Side-chain preferences in a minibinder against a YopX protein domain-containing protein

Target, a YopX protein domain-containing protein: MRYRKKPVEIEAVQWNGRNFEDVYSLCGRSQLNYDEETNTLYILTLEGVMRADEGCYIIKGIHGEIYPCKEDIFNDTYEAIGPQNIVGFRSVLDSM

Starting binder: GDEDEEAGYWPFAKTGAEIVGGAYKNVSSKREAELAALRDAALEKYEPDEVIPAMAQKSPKKRIAALKKLLAQ

Computed backbone of the complex, before any changes:
């Protein structure tokens, strides 16, 4: 039997090094640590402390988990489906 | 780690993002829940930069131990 993985919709914000309000609106501040000296954002994830490089996407997963995703991987995996902070797997059929 | 026996979901392994501290490991759902609860409790009491040394430990077991120590002080 062949199966297809169910699509999911997630929320994400692209971190540009300055758009703190967008990131805080997505996930609050409690899991974040910003180092002003290096202009580096860190996320306290269950896998450890992860660095959110400028240009990456901050993702809020379907279970509420917060993690960064490199821009190229995000673009290969997701597509926009509405307002900037909402992303999913649907646009191919709509773009015809 | 391997994903085969541990419910198979580590969303962080699919991101390509760099881990500054800590190491990827398979974590059971029970230990994962304990770790999440301890992290959240620590973040209610302390600033993120005070919690980072505990969360940067290389294994989930060490992260749990460090968080318990932090919360006991």
């Amino acid at each position: 039997m062949r199966y297809r993985k169910k699509p999911v919709e997630i929320e994400a914000v692209q971190w540009n090094g300055r758009n703190f309000e967008d990131v805080y609106s997505l996930c609050g501040r409690s899991q974040l640590n910003y180092d002003e000296e290096t202009n580096t954002l860190y996320i306290l994830t269950l896998e450890g402390v992860m660095r959110a490089d400028e240009g990456c996407y901050i993702i809020k997963g379907i279970h509420g988990e917060i993690y960064p995703c490199k821009e190229d991987i995000f673009n290969d995996t997701y597509e926009a489906i509405g307002p900037q902070n909402i992303v999913g797997f649907r646009s191919v059929l709509d773009s015809m | 780690g391997d994903e085969d026996e541990e419910a198979g979901y580590w969303p962080f392994a699919k991101t390509g993002a760099e881990i500054v501290g800590g190491a990827y490991k398979n974590v059971s759902s029970k230990r994962e829940a304990e770790l999440a609860a301890l992290r959240d409790a620590a973040l209610e009491k302390y600033e993120p930069d005070e919690v980072i040394p505990a969360m940067a430990q290389k294994s989930p077991k060490k992260r749990i131990a460090a968080l318990k120590k932090l919360l006991a002080q």

Every structure and outcome described here is a model's prediction, not an experimental measurement.

The first trial edits the binder with F12->W in a loop, E32->F in helix 1 and R63->G in helix 3, and predicted affinity falls. Neither design docks reliably, so contacts cannot explain the difference. The start remains the current lead, which changes only when predicted affinity rises.

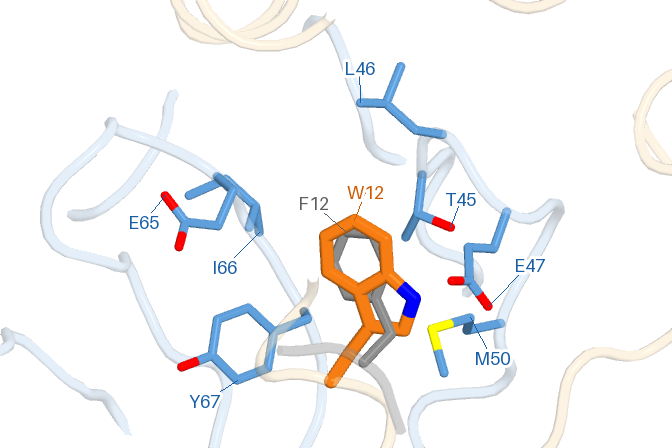
F12->W near target E47, M50 and Y67, with the old side chain gray, the new one orange and target residues blue. Throughout, dashed lines are the polar contacts of just the one model drawn; a bond that most other predictions lack is treated as absent in the text.

The second trial pairs I19->P in a loop with D49->K in helix 2. Predicted affinity rises, and both edits enter the current lead. The binder now takes a definite position, with P19 against target M50 and K49 grazing target N33. Proline may stiffen the loop while offering methionine a nonpolar surface, but neither edit can be credited alone.

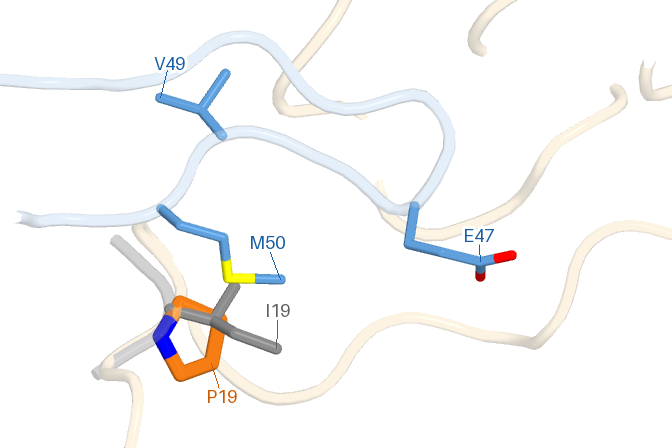
I19->P near target V49 and M50.

With L43->F in helix 1, predicted affinity falls sharply. Leucine rests against target Q31, whereas the variant has no reliable placement, which suggests too little room for an aromatic ring.

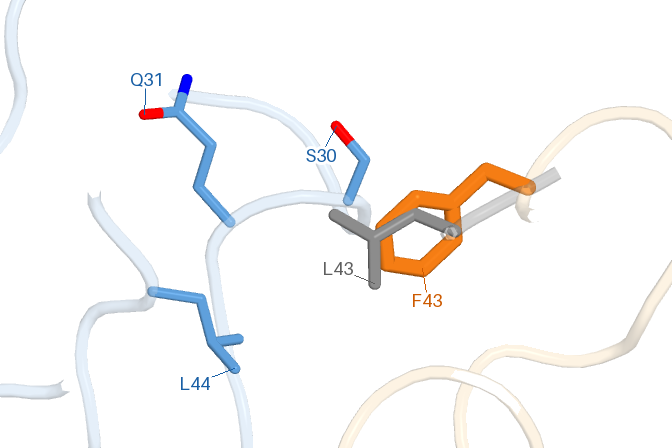
L43->F near target Q31 and L44.

The helix 2 edits P48->F and M55->Y lower predicted affinity. F48 keeps proline's contacts with target L32 and N33 and adds target Y42 and L44. Y55 reaches beyond target L44 to target G48 and V49 and hydrogen-bonds to the target T45 backbone. Binder V27, however, loses its hold on target E47, so the added bulk may displace that loop.

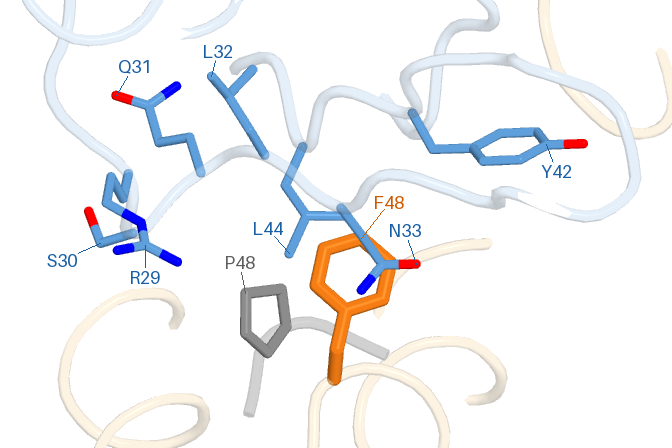
P48->F near target L32, N33, Y42 and L44.

Combining V20->W in a loop, R39->Y in helix 1 and K49->L in helix 2 brings a steep fall in predicted affinity. No dependable docking remains. In the current lead, V20 lies against target Y42 and pairs backbones with target V49, while R39 hydrogen-bonds to the target L44 backbone. Either new ring could disturb these anchors.

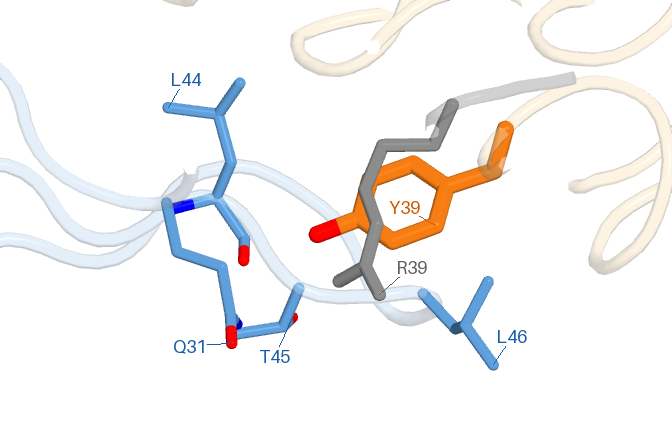
R39->Y near target Q31, L44 and L46.

The loop edit K14->Y leaves predicted affinity about the same. Tyrosine settles against target I73, which lysine only brushes, but the closer contact brings no evident benefit.

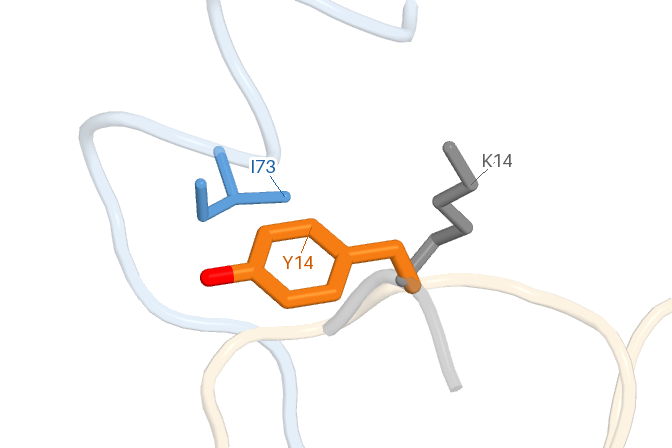
K14->Y near target I73.

Predicted affinity falls with P48->E in helix 2. Glutamate retains the contacts with target L32 and N33 and adds target L44, while binder F12 leaves target Y67. A charge may sit poorly beside these leucines, though the loss of proline's rigidity would also fit the earlier phenylalanine variant.

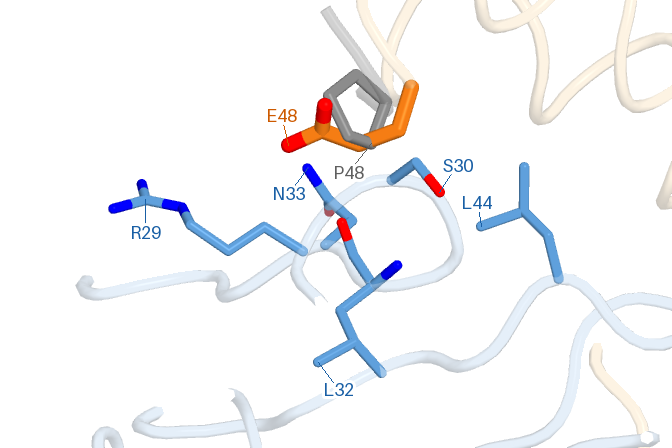
P48->E near target L32, N33 and L44.

The eighth trial makes the loop edits P11->N and E18->Y with E32->L in helix 1, and predicted affinity holds steady. Position 11 has no lasting contact either way, and L32 only skims target L46. Y18 gives up glutamate's salt bridge and backbone hydrogen bond with target R51, losses that leave the even outcome unexplained.

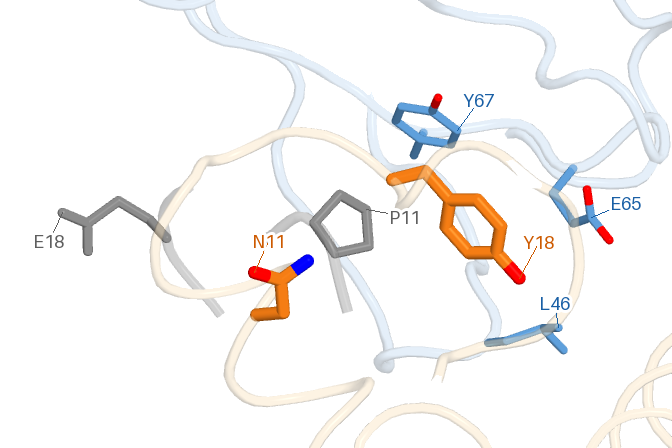
E18->Y and P11->N with target L46, E65 and Y67, the old binder overlaid on the new pose.

A36->R in helix 1 raises predicted affinity and joins the current lead. Like alanine, arginine lies against target L46, but it also forms a salt bridge with target E65. Its long hydrocarbon stem and positive tip appear to suit a leucine with an acidic neighbor.

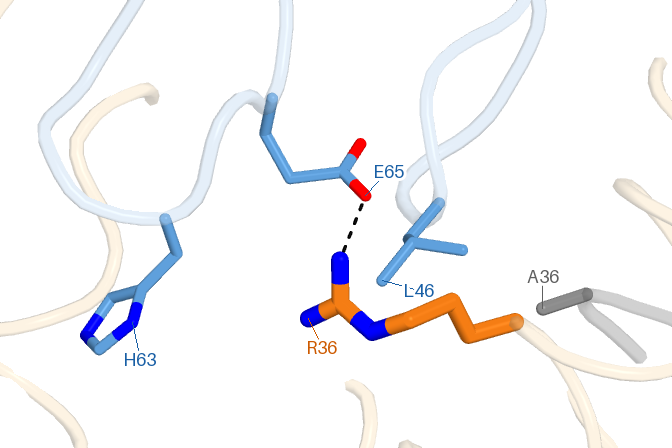
A36->R near target L46 and E65.

One helical turn away comes E32->R, and predicted affinity rises, so the edit is kept. Contact with target L46 persists, and arginine adds a salt bridge to target E47. Since the variant with leucine here shows no gain, the new attraction probably matters more than removal of the acid.

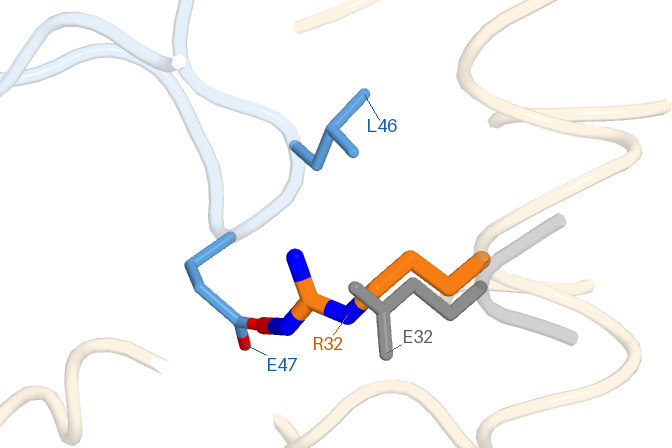
E32->R near target L46 and E47.

Predicted affinity hardly moves with the loop edit V27->P. Valine skims target L46 and E47, and proline sits more closely on the latter. Binder L35 meanwhile loses target L46, possibly offsetting that contact.

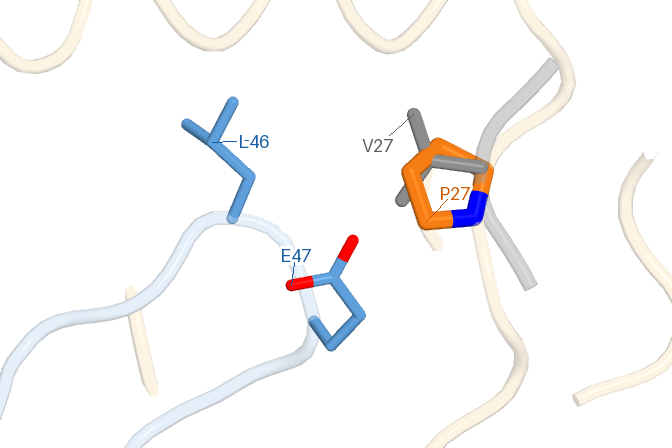
V27->P near target L46 and E47.

When E18->D in a loop accompanies R63->W in helix 3, predicted affinity falls. D18 keeps the salt bridge to target K70 and adds one to target R51, but lies near the like charge of target D53. W63 trades a hydrogen bond to the target L46 backbone for contact with target E47 and G48, and binder R32 loses its salt bridge. Either edit could be responsible.

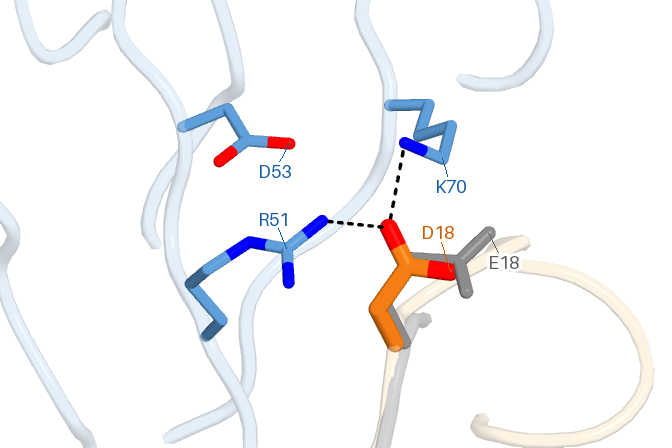
E18->D near target R51, D53 and K70.

The loop edits G16->Q and Y24->A leave predicted affinity essentially unchanged. Q16 makes only glancing contacts along target Y67 to K70. A24 loses tyrosine's packing against target E47 and G48 and its hydrogen bond to the target V49 backbone. New contacts elsewhere, including a hydrogen bond from binder R32 to target Y67, may compensate.

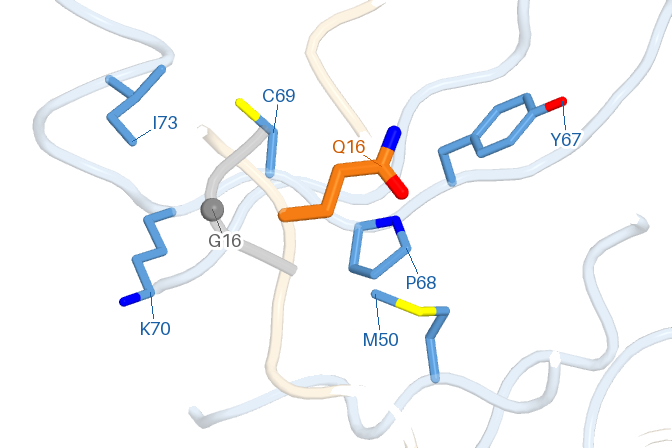
G16->Q near target Y67, P68, C69 and K70.

V20->I in a loop and R63->H in helix 3 produce a large fall in predicted affinity. I20 preserves valine's contacts with target Y42 and V49, whereas H63 loses the hydrogen bond to the target L46 backbone and scarcely reaches target G48. The tryptophan variant loses that bond too, hinting that arginine matters, although isoleucine's extra bulk may contribute.

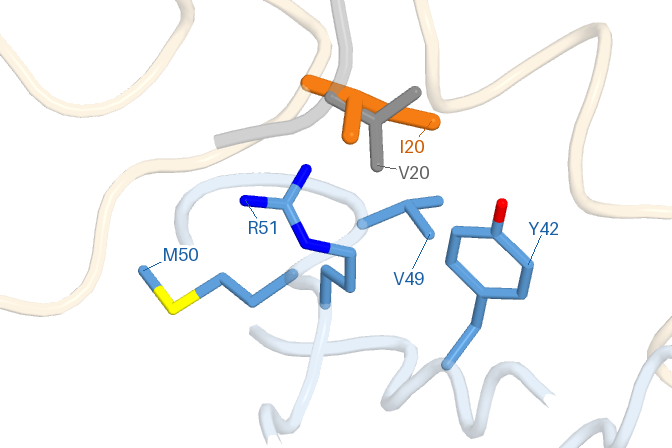
V20->I near target Y42 and V49.

On its own, the loop edit Y24->T makes little difference to predicted affinity. Threonine replaces tyrosine's contacts with a hydrogen bond to the target E47 backbone, so the ring seems dispensable.

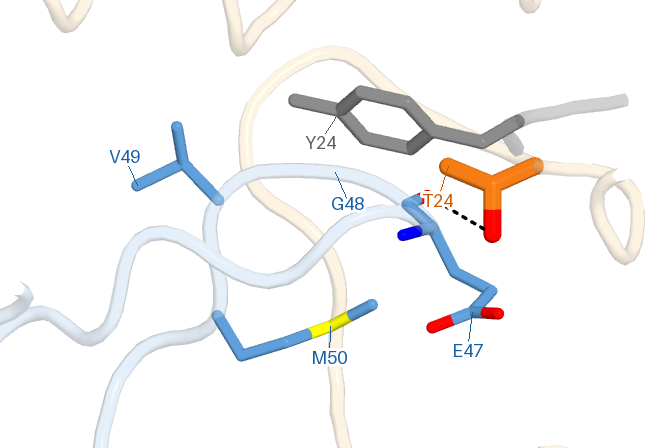
Y24->T near target E47, G48 and V49.

With W10->N, Y24->S and V27->P, all at loop positions, predicted affinity stays level. N10, like tryptophan, just grazes target E47. S24 bonds to that residue's backbone, and P27 rests on target L46 and E47. Binder E18, however, loses its backbone pairing with target R51, perhaps cancelling any gain.

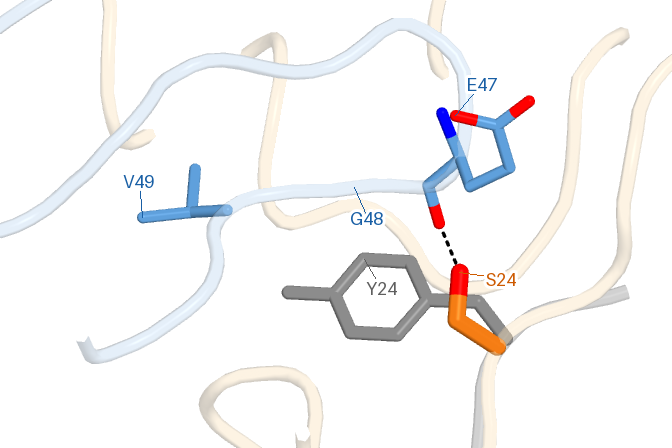
Y24->S near target E47, G48 and V49.

The loop edits A13->N, Y24->T and V27->P together raise predicted affinity, and all pass into the current lead. T24 bonds to the target E47 backbone, P27 lies against target L46 and E47, and binder E18 gains a salt bridge to target R51. Position 13 has no stable target contact before or after, and the other edits are each neutral alone. A shift in loop shape is plausible, but the contacts do not settle the cause.

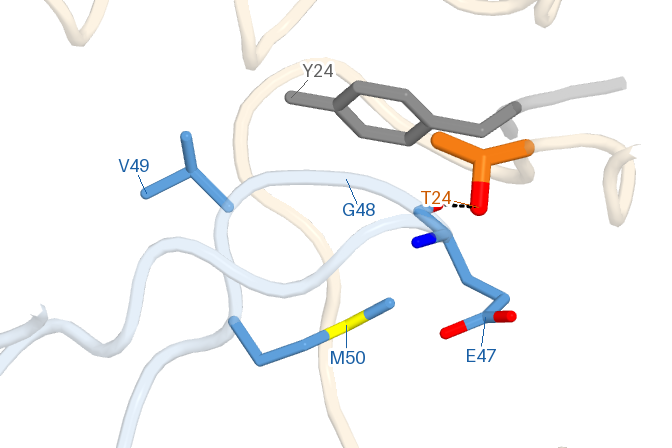
Y24->T near target E47, G48, V49 and M50.

Predicted affinity is much the same after the loop edits W10->N and F12->P. N10 stays on target Y67 and adds hydrogen bonds to it and to target Y78. P12 keeps target E47 and M50 and adds target T45 and Y67. These gains may be balanced by binder Y9 leaving target H63 and binder E18 losing its bridge to target R51.

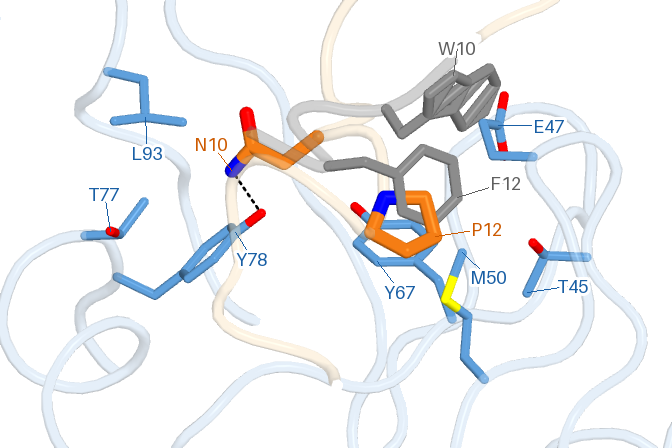
F12->P and W10->N near target E47, M50, Y67 and Y78.

Pairing P27->I in a loop with R39->F in helix 1 makes predicted affinity fall. I27 loses target E47 and only brushes target L46. F39 still lies against target Q31 and L46, but cannot supply arginine's hydrogen bond to the target L44 backbone or its salt bridge to target E65. Both looser loop packing and lost polar contacts may contribute.

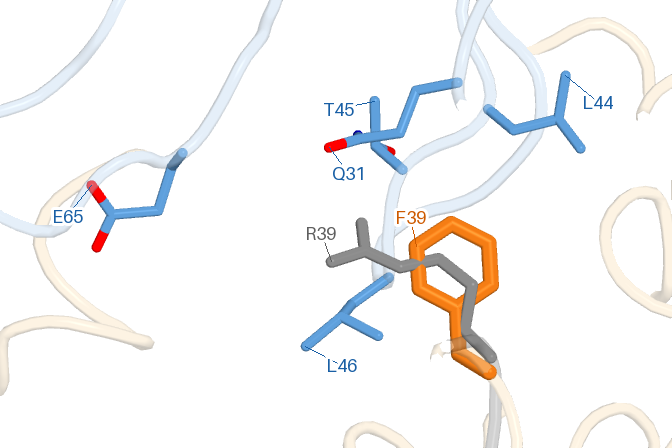
R39->F near target Q31, L44, L46 and E65.

The best design overall comes from the seventeenth trial and carries A13->N, I19->P, Y24->T, V27->P, E32->R, A36->R and D49->K. Its predicted affinity is far above that of the start, and its interface is modelled with confidence.

Final binder: GDEDEEAGYWPFNKTGAEPVGGATKNPSSKRRAELRALRDAALEKYEPKEVIPAMAQKSPKKRIAALKKLLAQ

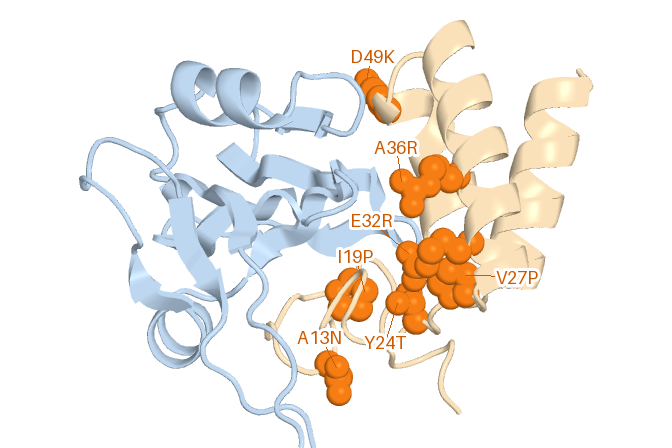
The whole final complex, with the target pale blue, the binder pale orange and side chains that differ from the start as orange spheres.

Against this target, the predictions favor a binder that surrounds target L46 and offers positive charge to target E47 and E65. Arginines at binder positions 32, 36 and 39 do both, with single edits supporting the first two. Binder R63 adds a hydrogen bond to the target backbone. Every variant replacing R39 or R63 has lower predicted affinity, although always alongside other edits.

In the binder's loop, the predictions favor compact nonpolar residues, with P19 on target M50 and V20 on target Y42 and V49. Backbone hydrogen bonds tie binder T15, E18 and V20 to target K70, R51 and V49, respectively. Binder T24 and P27 fit around target E47, but help only in the combination that includes N13. Along the helices, the models prefer binder L43 against target Q31 and binder P48 against target L32 and N33, while binder V51, I52 and A56 cover the nonpolar patch at target L44 and V49.

Binder positions 10, 14, 16 and 24 tolerate the substitutions tried. The predictions argue against phenylalanine at 43, glutamate at 48 and, less certainly, larger residues at 20 or aromatic rings at 39, 48, 55 and 63. Extra contact alone does not reliably raise predicted affinity, and the clearest gains come from adding a complementary charge while preserving existing packing.